# Replacements in a minibinder against a Piscinibacter HAD domain-containing protein

The target was a HAD domain-containing protein from Piscinibacter.

Target sequence: MDDAPDILYLDFDGVLHPESVFIDAHRGIHLRGAFGRRLFENARVLIDELEPYPSLRLVLSTSWVRVLGYDRARGRLPHELQQRCIGATFHSRHHRTGKEDGVRPFPTALRGEEVLADVGRRRPRRWLAVDDTDEGWPQDARNNLILTHPFSGISASGVLERLHLALRRFS

Starting binder: MKKKKEYPLFRPKSAILITKKQIKMIDEGKLNLEEVEESLGFVEDVYNFVGDDEEDKKELLELIELLKEKKKEVKEKEKENQ

Predicted starting complex, target first:
Amino acid sequence: MDDAPDILYLDFDGVLHPESVFIDAHRGIHLRGAFGRRLFENARVLIDELEPYPSLRLVLSTSWVRVLGYDRARGRLPHELQQRCIGATFHSRHHRTGKEDGVRPFPTALRGEEVLADVGRRRPRRWLAVDDTDEGWPQDARNNLILTHPFSGISASGVLERLHLALRRFS
Amino acid sequence: MKKKKEYPLFRPKSAILITKKQIKMIDEGKLNLEEVEESLGFVEDVYNFVGDDEEDKKELLELIELLKEKKKEVKEKEKENQ
Repeated sequence: MDDAPDILYLDFDGVLHPESVFIDAHRGIHLRGAFGRRLFENARVLIDELEPYPSLRLVLSTSWVRVLGYDRARGRLPHELQQRCIGATFHSRHHRTGKEDGVRPFPTALRGEEVLADVGRRRPRRWLAVDDTDEGWPQDARNNLILTHPFSGISASGVLERLHLALRRFS
Repeated sequence: MKKKKEYPLFRPKSAILITKKQIKMIDEGKLNLEEVEESLGFVEDVYNFVGDDEEDKKELLELIELLKEKKKEVKEKEKENQ
């Protein structure tokens, strides 16, 4: 019997808070142009939406994994979301080391390509992705993408409604 | 003193959408002069990180010019309240 998991691929920036995230050596990861918005402000909204689906697992599809590593990126989430996490789309045994100035190149793969590669590896039974970009998403996979607005994330009423309905695939 | 700077974790197309939302907030009277200046600084900094996508560069420049106009309008409104 094959019990492949149900998976939600979760980005942070432009989903759980505004996309306008910067990093520097002193402040670490922080928001700009957000006018009182806070990192992870939408995490409670997601927790509540996922409550009906206790078997649903998360795979992180966020640049935070590249920048901080999986354990630290996962650790920034509320406990309720951490408990669902089973991994990330970005996976590197060899972190960049040495005398870097905190500047990191963009990944060479597009977001949709990273997600679909992970789907091929994990072979989930059913899956969905939540992200503020559709780059690298082929047309035949667009039904698995909940595209957010990079400022409002999942809290925009049109986006939240679409997420709510799409999550029913995990019933 | 360090001369290092912060670096964005997002792509220029995302910044375009964020800035359009900020402009809507300005038009609704929700941002003061300091917040408008923050919006302008944000999009100017993104413009400096844009690679070779000419369409993104053009759109960012248009938003920069629009924000400069919005800044003038907000500044004049603050003078009227003196």

All the structures and binding effects that follow were computed, not measured.

## Lys4 to leucine

We begin with leucine in place of the binder's Lys4, a loop residue with no steady target contact. The replacement was predicted to be tolerated. Leucine found no lasting partner either, and the starting design remained the running best.

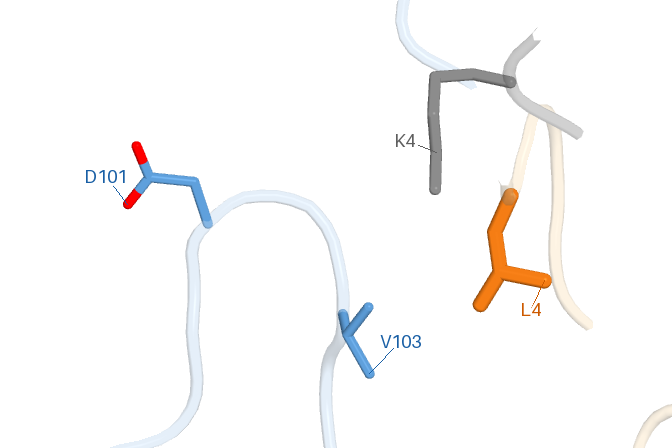
Leucine in place of Lys4 near target Asp101 and Val103, with the old side chain gray, the new one orange and target residues blue. Dashes in these pictures mark polar contacts in a single prediction; some don't hold up in repeat predictions, and the text doesn't count them.

## Lys4 to tryptophan, Glu6 to leucine

Next came tryptophan in place of Lys4 and leucine in place of Glu6. That binder glutamate had formed salt bridges with target Arg27 and Arg32 and a hydrogen bond with His30. By the model, this variant was less likely to bind, and it was dropped. Tryptophan only grazed the target, while leucine kept some packing but lost all three polar links, the probable cost.

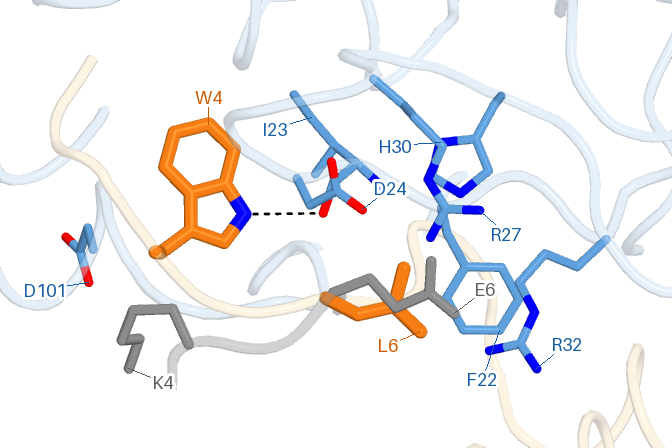
Tryptophan in place of Lys4 and leucine in place of Glu6, with target Asp24, Arg27, His30 and Arg32.

## Phe10 to tyrosine, Ile18 to alanine

This step put tyrosine in place of the binder's Phe10, which lay along target residues Glu19 to Phe22, and alanine in place of Ile18, which touched target Glu19, Ser20, Pro150 and Phe151. The pair was predicted to be severely damaging and was discarded. No reliable pose emerged, so we can only guess whether the added hydroxyl or the lost bulk mattered.

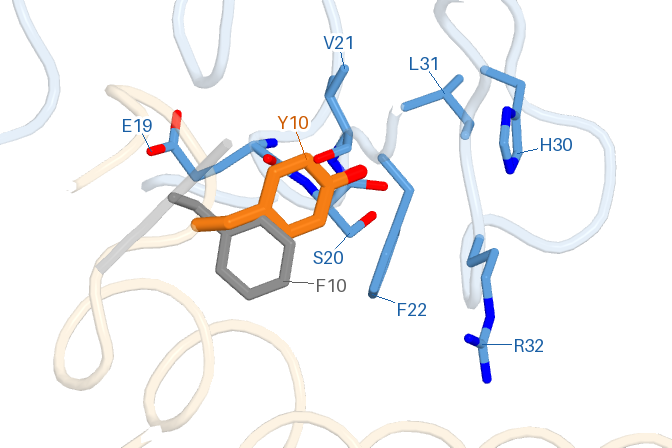
Tyrosine in place of Phe10, laid onto the earlier design's pose, beside target Glu19, Ser20, Val21 and Phe22.

## Phe10 to leucine, Phe42 to tyrosine

Now take leucine in place of Phe10 and tyrosine in place of Phe42. Both binder rings had rested against target Ser20 and Phe22. The model made this variant far less likely to bind, so the running best stood. Again the pose was uncertain; disturbing two residues on one patch may have been too much.

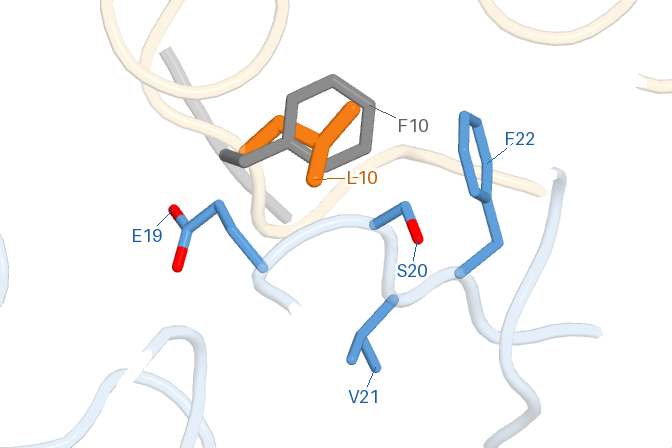
Leucine in place of Phe10, with target Glu19, Ser20, Val21 and Phe22.

## Lys5 to asparagine, Leu17 to phenylalanine

Asparagine went in place of the binder's Lys5, which brushed target Asp24, and phenylalanine in place of first-helix Leu17, which touched target Pro150. Both together were predicted to be tolerated, but were not kept. Asparagine stayed peripheral. The ring added target His149, while binder Ile18 lost Pro150, perhaps an even trade.

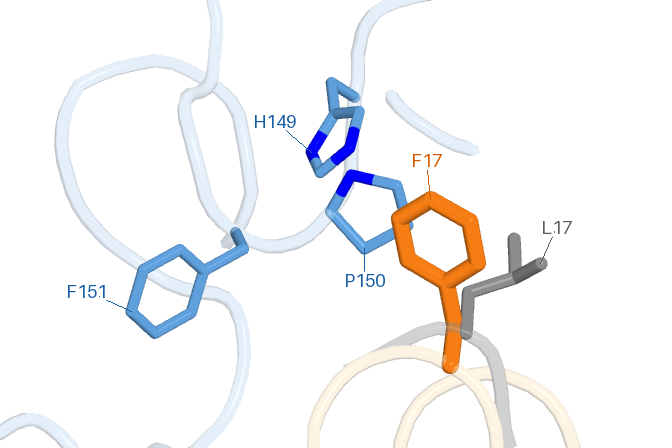
Phenylalanine in place of Leu17, with target His149, Pro150 and Phe151.

## Gln22 to histidine, Glu35 to aspartate

Here the binder received histidine in place of Gln22 and aspartate in place of Glu35. Both old residues had touched target Phe35, and the glutamine hydrogen-bonded to the backbone of target Gly33. This was predicted to be strongly advantageous and became the running best. Histidine kept the bond and packed against both Gly33 and Phe35; aspartate still met Phe35. A flat, polar ring may suit this loop, though this step could not separate the two replacements.

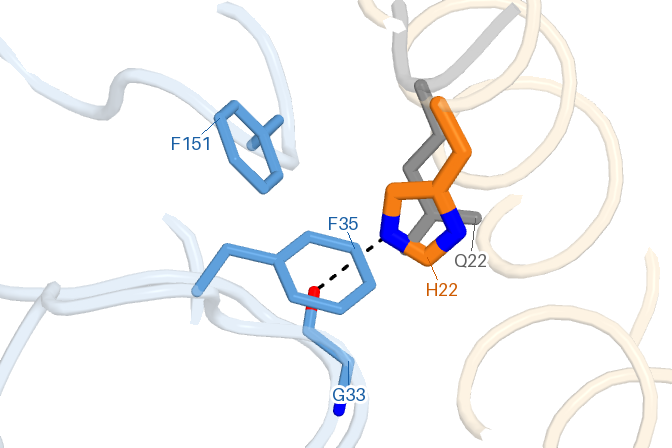
Histidine in place of Gln22, with target Gly33, Phe35 and Phe151.

## Arg11 to glutamine

What about glutamine in place of the binder's Arg11, which formed a salt bridge with target Glu135? The variant was about as likely to bind, by the model, and was not adopted. Glutamine merely skimmed target Glu19, Phe106 and Pro107, suggesting that the bridge was dispensable.

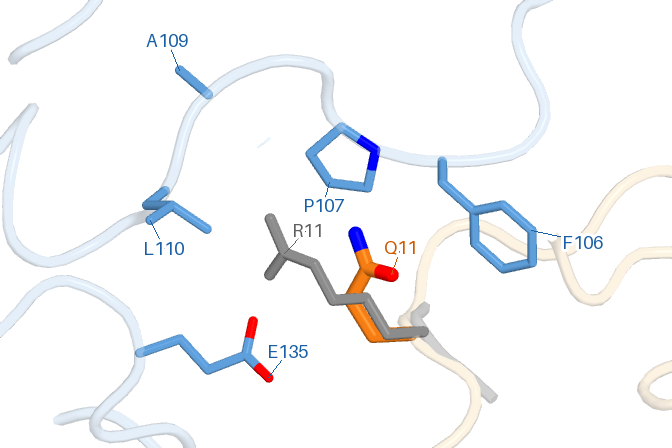
Glutamine in place of Arg11, with target Phe106, Pro107 and Glu135.

## Tyr7 to isoleucine, Leu17 to isoleucine

The binder then took isoleucine in place of both Tyr7 and Leu17. Tyrosine had paired backbones with target Ile23 and touched Pro105; leucine had touched target Pro150. The prediction was advantageous, and both entered the running best. Ile7 kept those contacts, and Ile17 added His149. Phenylalanine had also reached His149 without benefit, so isoleucine's preference for an extended backbone at position 7 is one possible explanation.

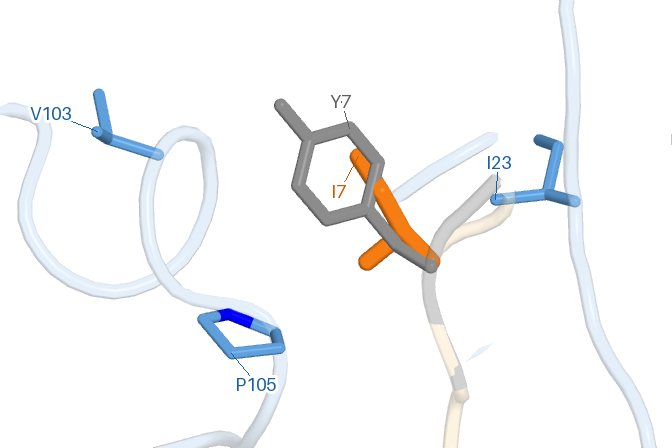
Isoleucine in place of Tyr7, with target Ile23, Val103 and Pro105.

## Leu9 to alanine, Arg11 to tyrosine

Consider alanine in place of the binder's Leu9 and tyrosine in place of Arg11. Leucine had packed against target Val21, Ile23 and Val67. Arginine by now bonded to the backbone of target Pro107 and Ala109 as well as to Glu135. Binding became far less likely, by the model, and neither was kept. Alanine retained its backbone bond to Val21 but fell short of Val67; tyrosine held only the Pro107 bond. Lost hydrophobic packing plausibly contributed.

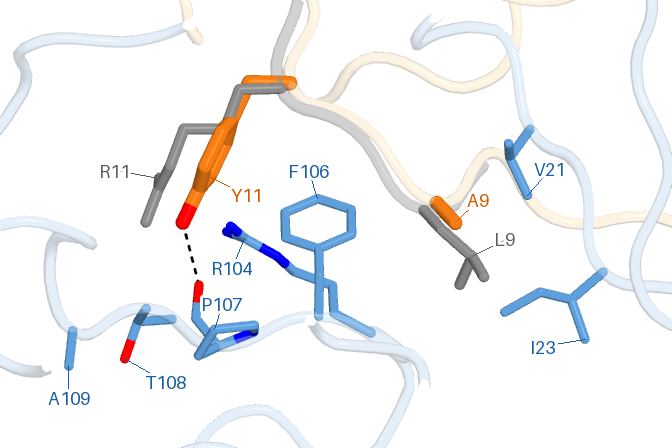
Alanine in place of Leu9 and tyrosine in place of Arg11, with target Val21, Ile23, Pro107 and Ala109.

## Arg11 to tyrosine, Asp35 to valine

Tyrosine in place of Arg11 returned, with valine in place of the binder's Asp35, a neighbor of target Phe35. This pair was predicted to be damaging and was set aside. Valine still touched Phe35, while tyrosine packed against target Pro107 and bonded to Ala109's backbone. Glutamine had also lacked the salt bridge, so the ring's bulk, or the valine, seems a likelier cause than lost charge.

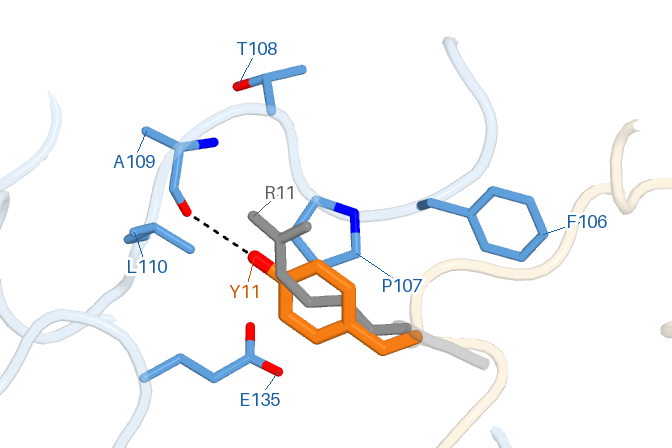
Tyrosine in place of Arg11, with target Pro107, Ala109 and Glu135.

## Phe10 to valine

This step placed valine, alone, in place of the binder's Phe10, whose ring covered target Glu19 to Phe22. The model rated the variant more likely to bind, and it became the running best. Valine gave up Phe22, kept Glu19 and Ser20, and gained a backbone hydrogen bond with Val21. Binder Arg11 gained salt bridges with target Glu19 and Asp132. A compact, beta-branched residue probably let the loop lie closer to the target's strand.

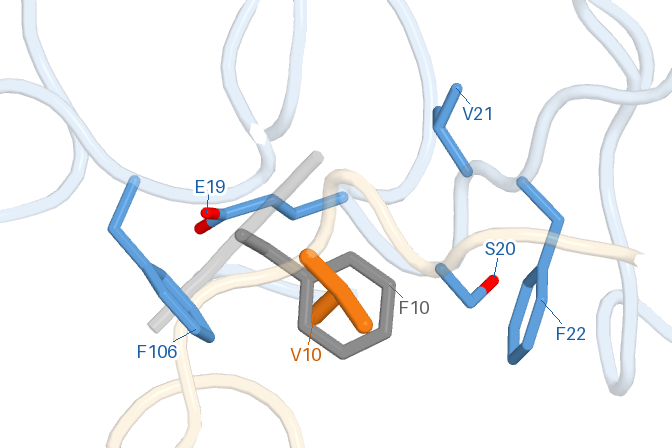
Valine in place of Phe10, with target Glu19, Ser20, Val21, Phe22 and Phe106.

## Lys21 to glutamate, Phe49 to tyrosine

Glutamate came in place of the binder's Lys21, which leaned on target Phe151, and tyrosine in place of Phe49, which grazed target Phe106. The changes were predicted to be tolerated and went no further. Glutamate touched His149 and Phe151, and tyrosine had no steady partner. Position 21 seemed to supply packing regardless of charge.

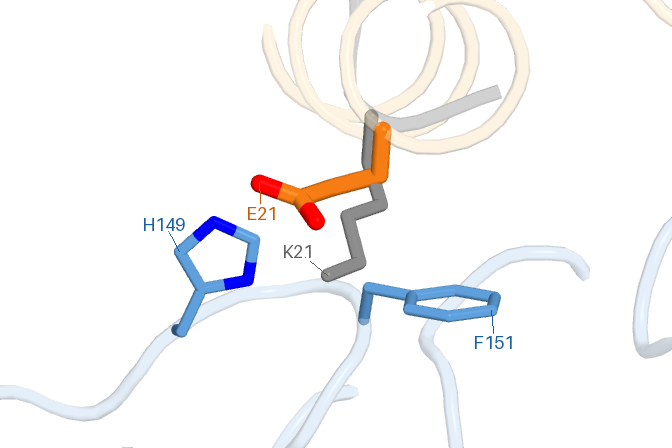
Glutamate in place of Lys21, with target His149 and Phe151.

## Asp35 to glutamate

Glutamate in place of the binder's Asp35, which touched target Phe35, restored the original residue. Predicted binding was essentially unchanged, so aspartate stayed. Glutamate made the same contact, which points to binder His22 as the main source of the earlier joint gain.

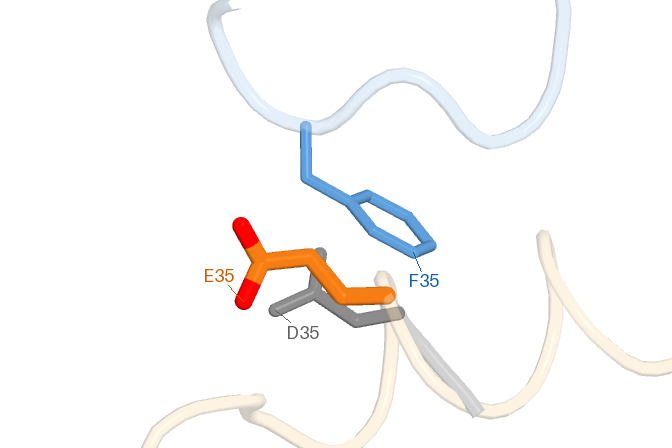
Glutamate in place of Asp35, with target Phe35.

## Val10 to alanine, Glu38 to aspartate

Two binder side chains then shrank: alanine in place of Val10, beside target Glu19 to Val21, and aspartate in place of Glu38, which bonded to target Gly33 and packed against Gly33 and Phe35. The result was less likely to bind, by the model, and was not retained. Alanine kept valine's contacts, aspartate lost the Gly33 packing, and binder Ser14 switched its hydrogen bond from target Glu19 to Asp132. These small shifts did not clearly explain the loss.

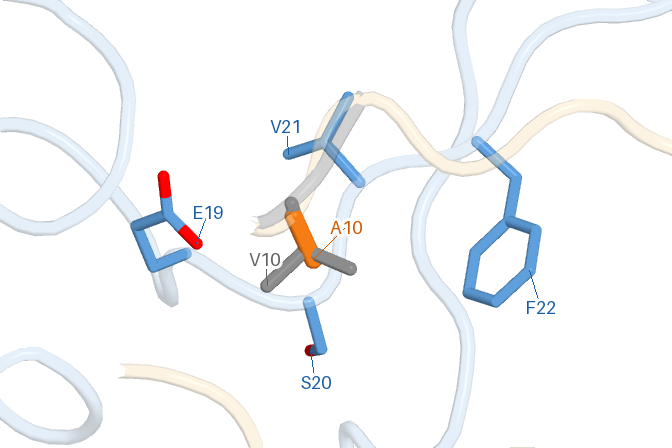
Alanine in place of Val10, with target Glu19, Ser20, Val21 and Phe22.

## Ser14 to glycine, Glu38 to alanine

Next were glycine in place of the binder's Ser14 and alanine in place of Glu38, residues that hydrogen-bonded to target Glu19 and Gly33 respectively. The model predicted them to be tolerated; the running best held. Glycine hardly reached the target, and alanine kept only Phe35. Neither bond appeared essential, casting suspicion on Ala10 in the previous step.

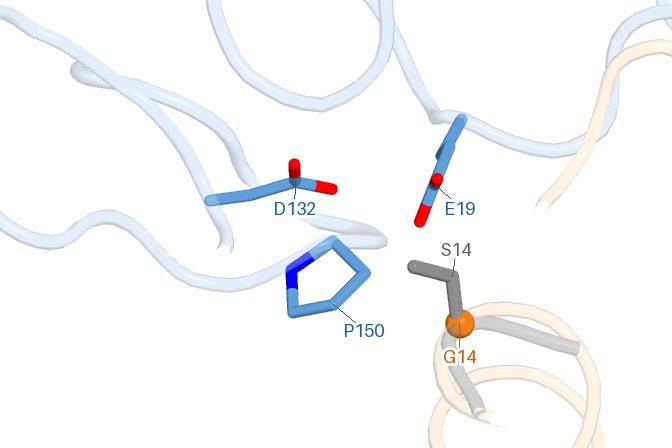
Glycine in place of Ser14, with target Glu19, Asp132 and Pro150.

## Pro12 to isoleucine, Ile18 to leucine

Isoleucine went in place of the binder's Pro12, which had no steady contact, and leucine in place of Ile18, set against target Glu19, Ser20, Pro150 and Phe151. This pair left binding about equally likely, by the model, and was not kept. Ile12 stayed free and leucine preserved those contacts, presumably because its size was similar.

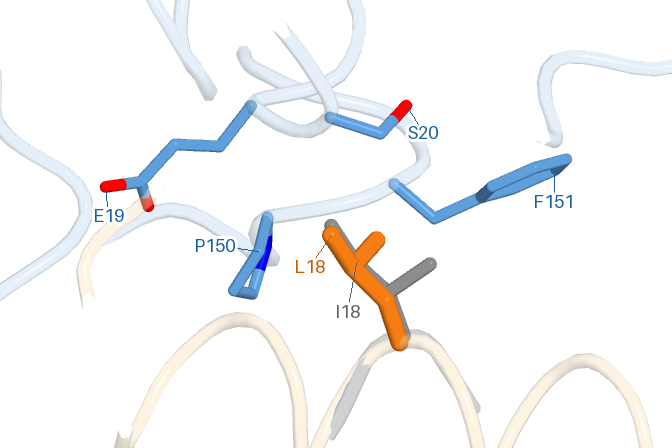
Leucine in place of Ile18, with target Glu19, Ser20, Pro150 and Phe151.

## The overall best and what the target wanted

The overall best carried Ile7, Val10, Ile17, His22 and Asp35, and was predicted to be far more likely to bind than the start.

Final binder: MKKKKEIPLVRPKSAIIITKKHIKMIDEGKLNLEDVEESLGFVEDVYNFVGDDEEDKKELLELIELLKEKKKEVKEKEKENQ

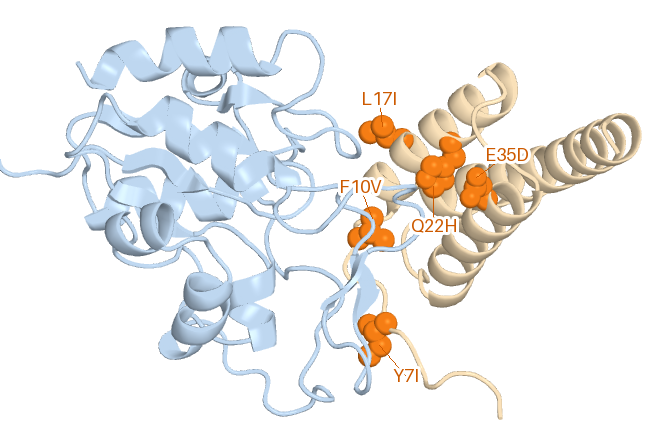
The whole final complex, target pale blue and binder pale orange, with side chains that differ from the start as orange spheres.

The predictions favored an extended binder loop pairing its backbone with target Val21 and Ile23, using beta-branched residues at 7 and 10 and leucine at 9. They also favored an acid at binder position 6, facing target Arg27 and Arg32.

On the binder's helices, they favored hydrophobic residues at 17 and 18 against target Pro150 and its neighbors, and histidine at 22 against target Gly33 and Phe35. Binder Phe42 remained on target Ser20 and Phe22, while positions 4, 5, 12 and 49 looked permissive.

The changes to avoid, each seen only in combination, were leucine at binder position 6, alanine at 9, 10 or 18, tyrosine at 10, 11 or 42, and leucine at 10.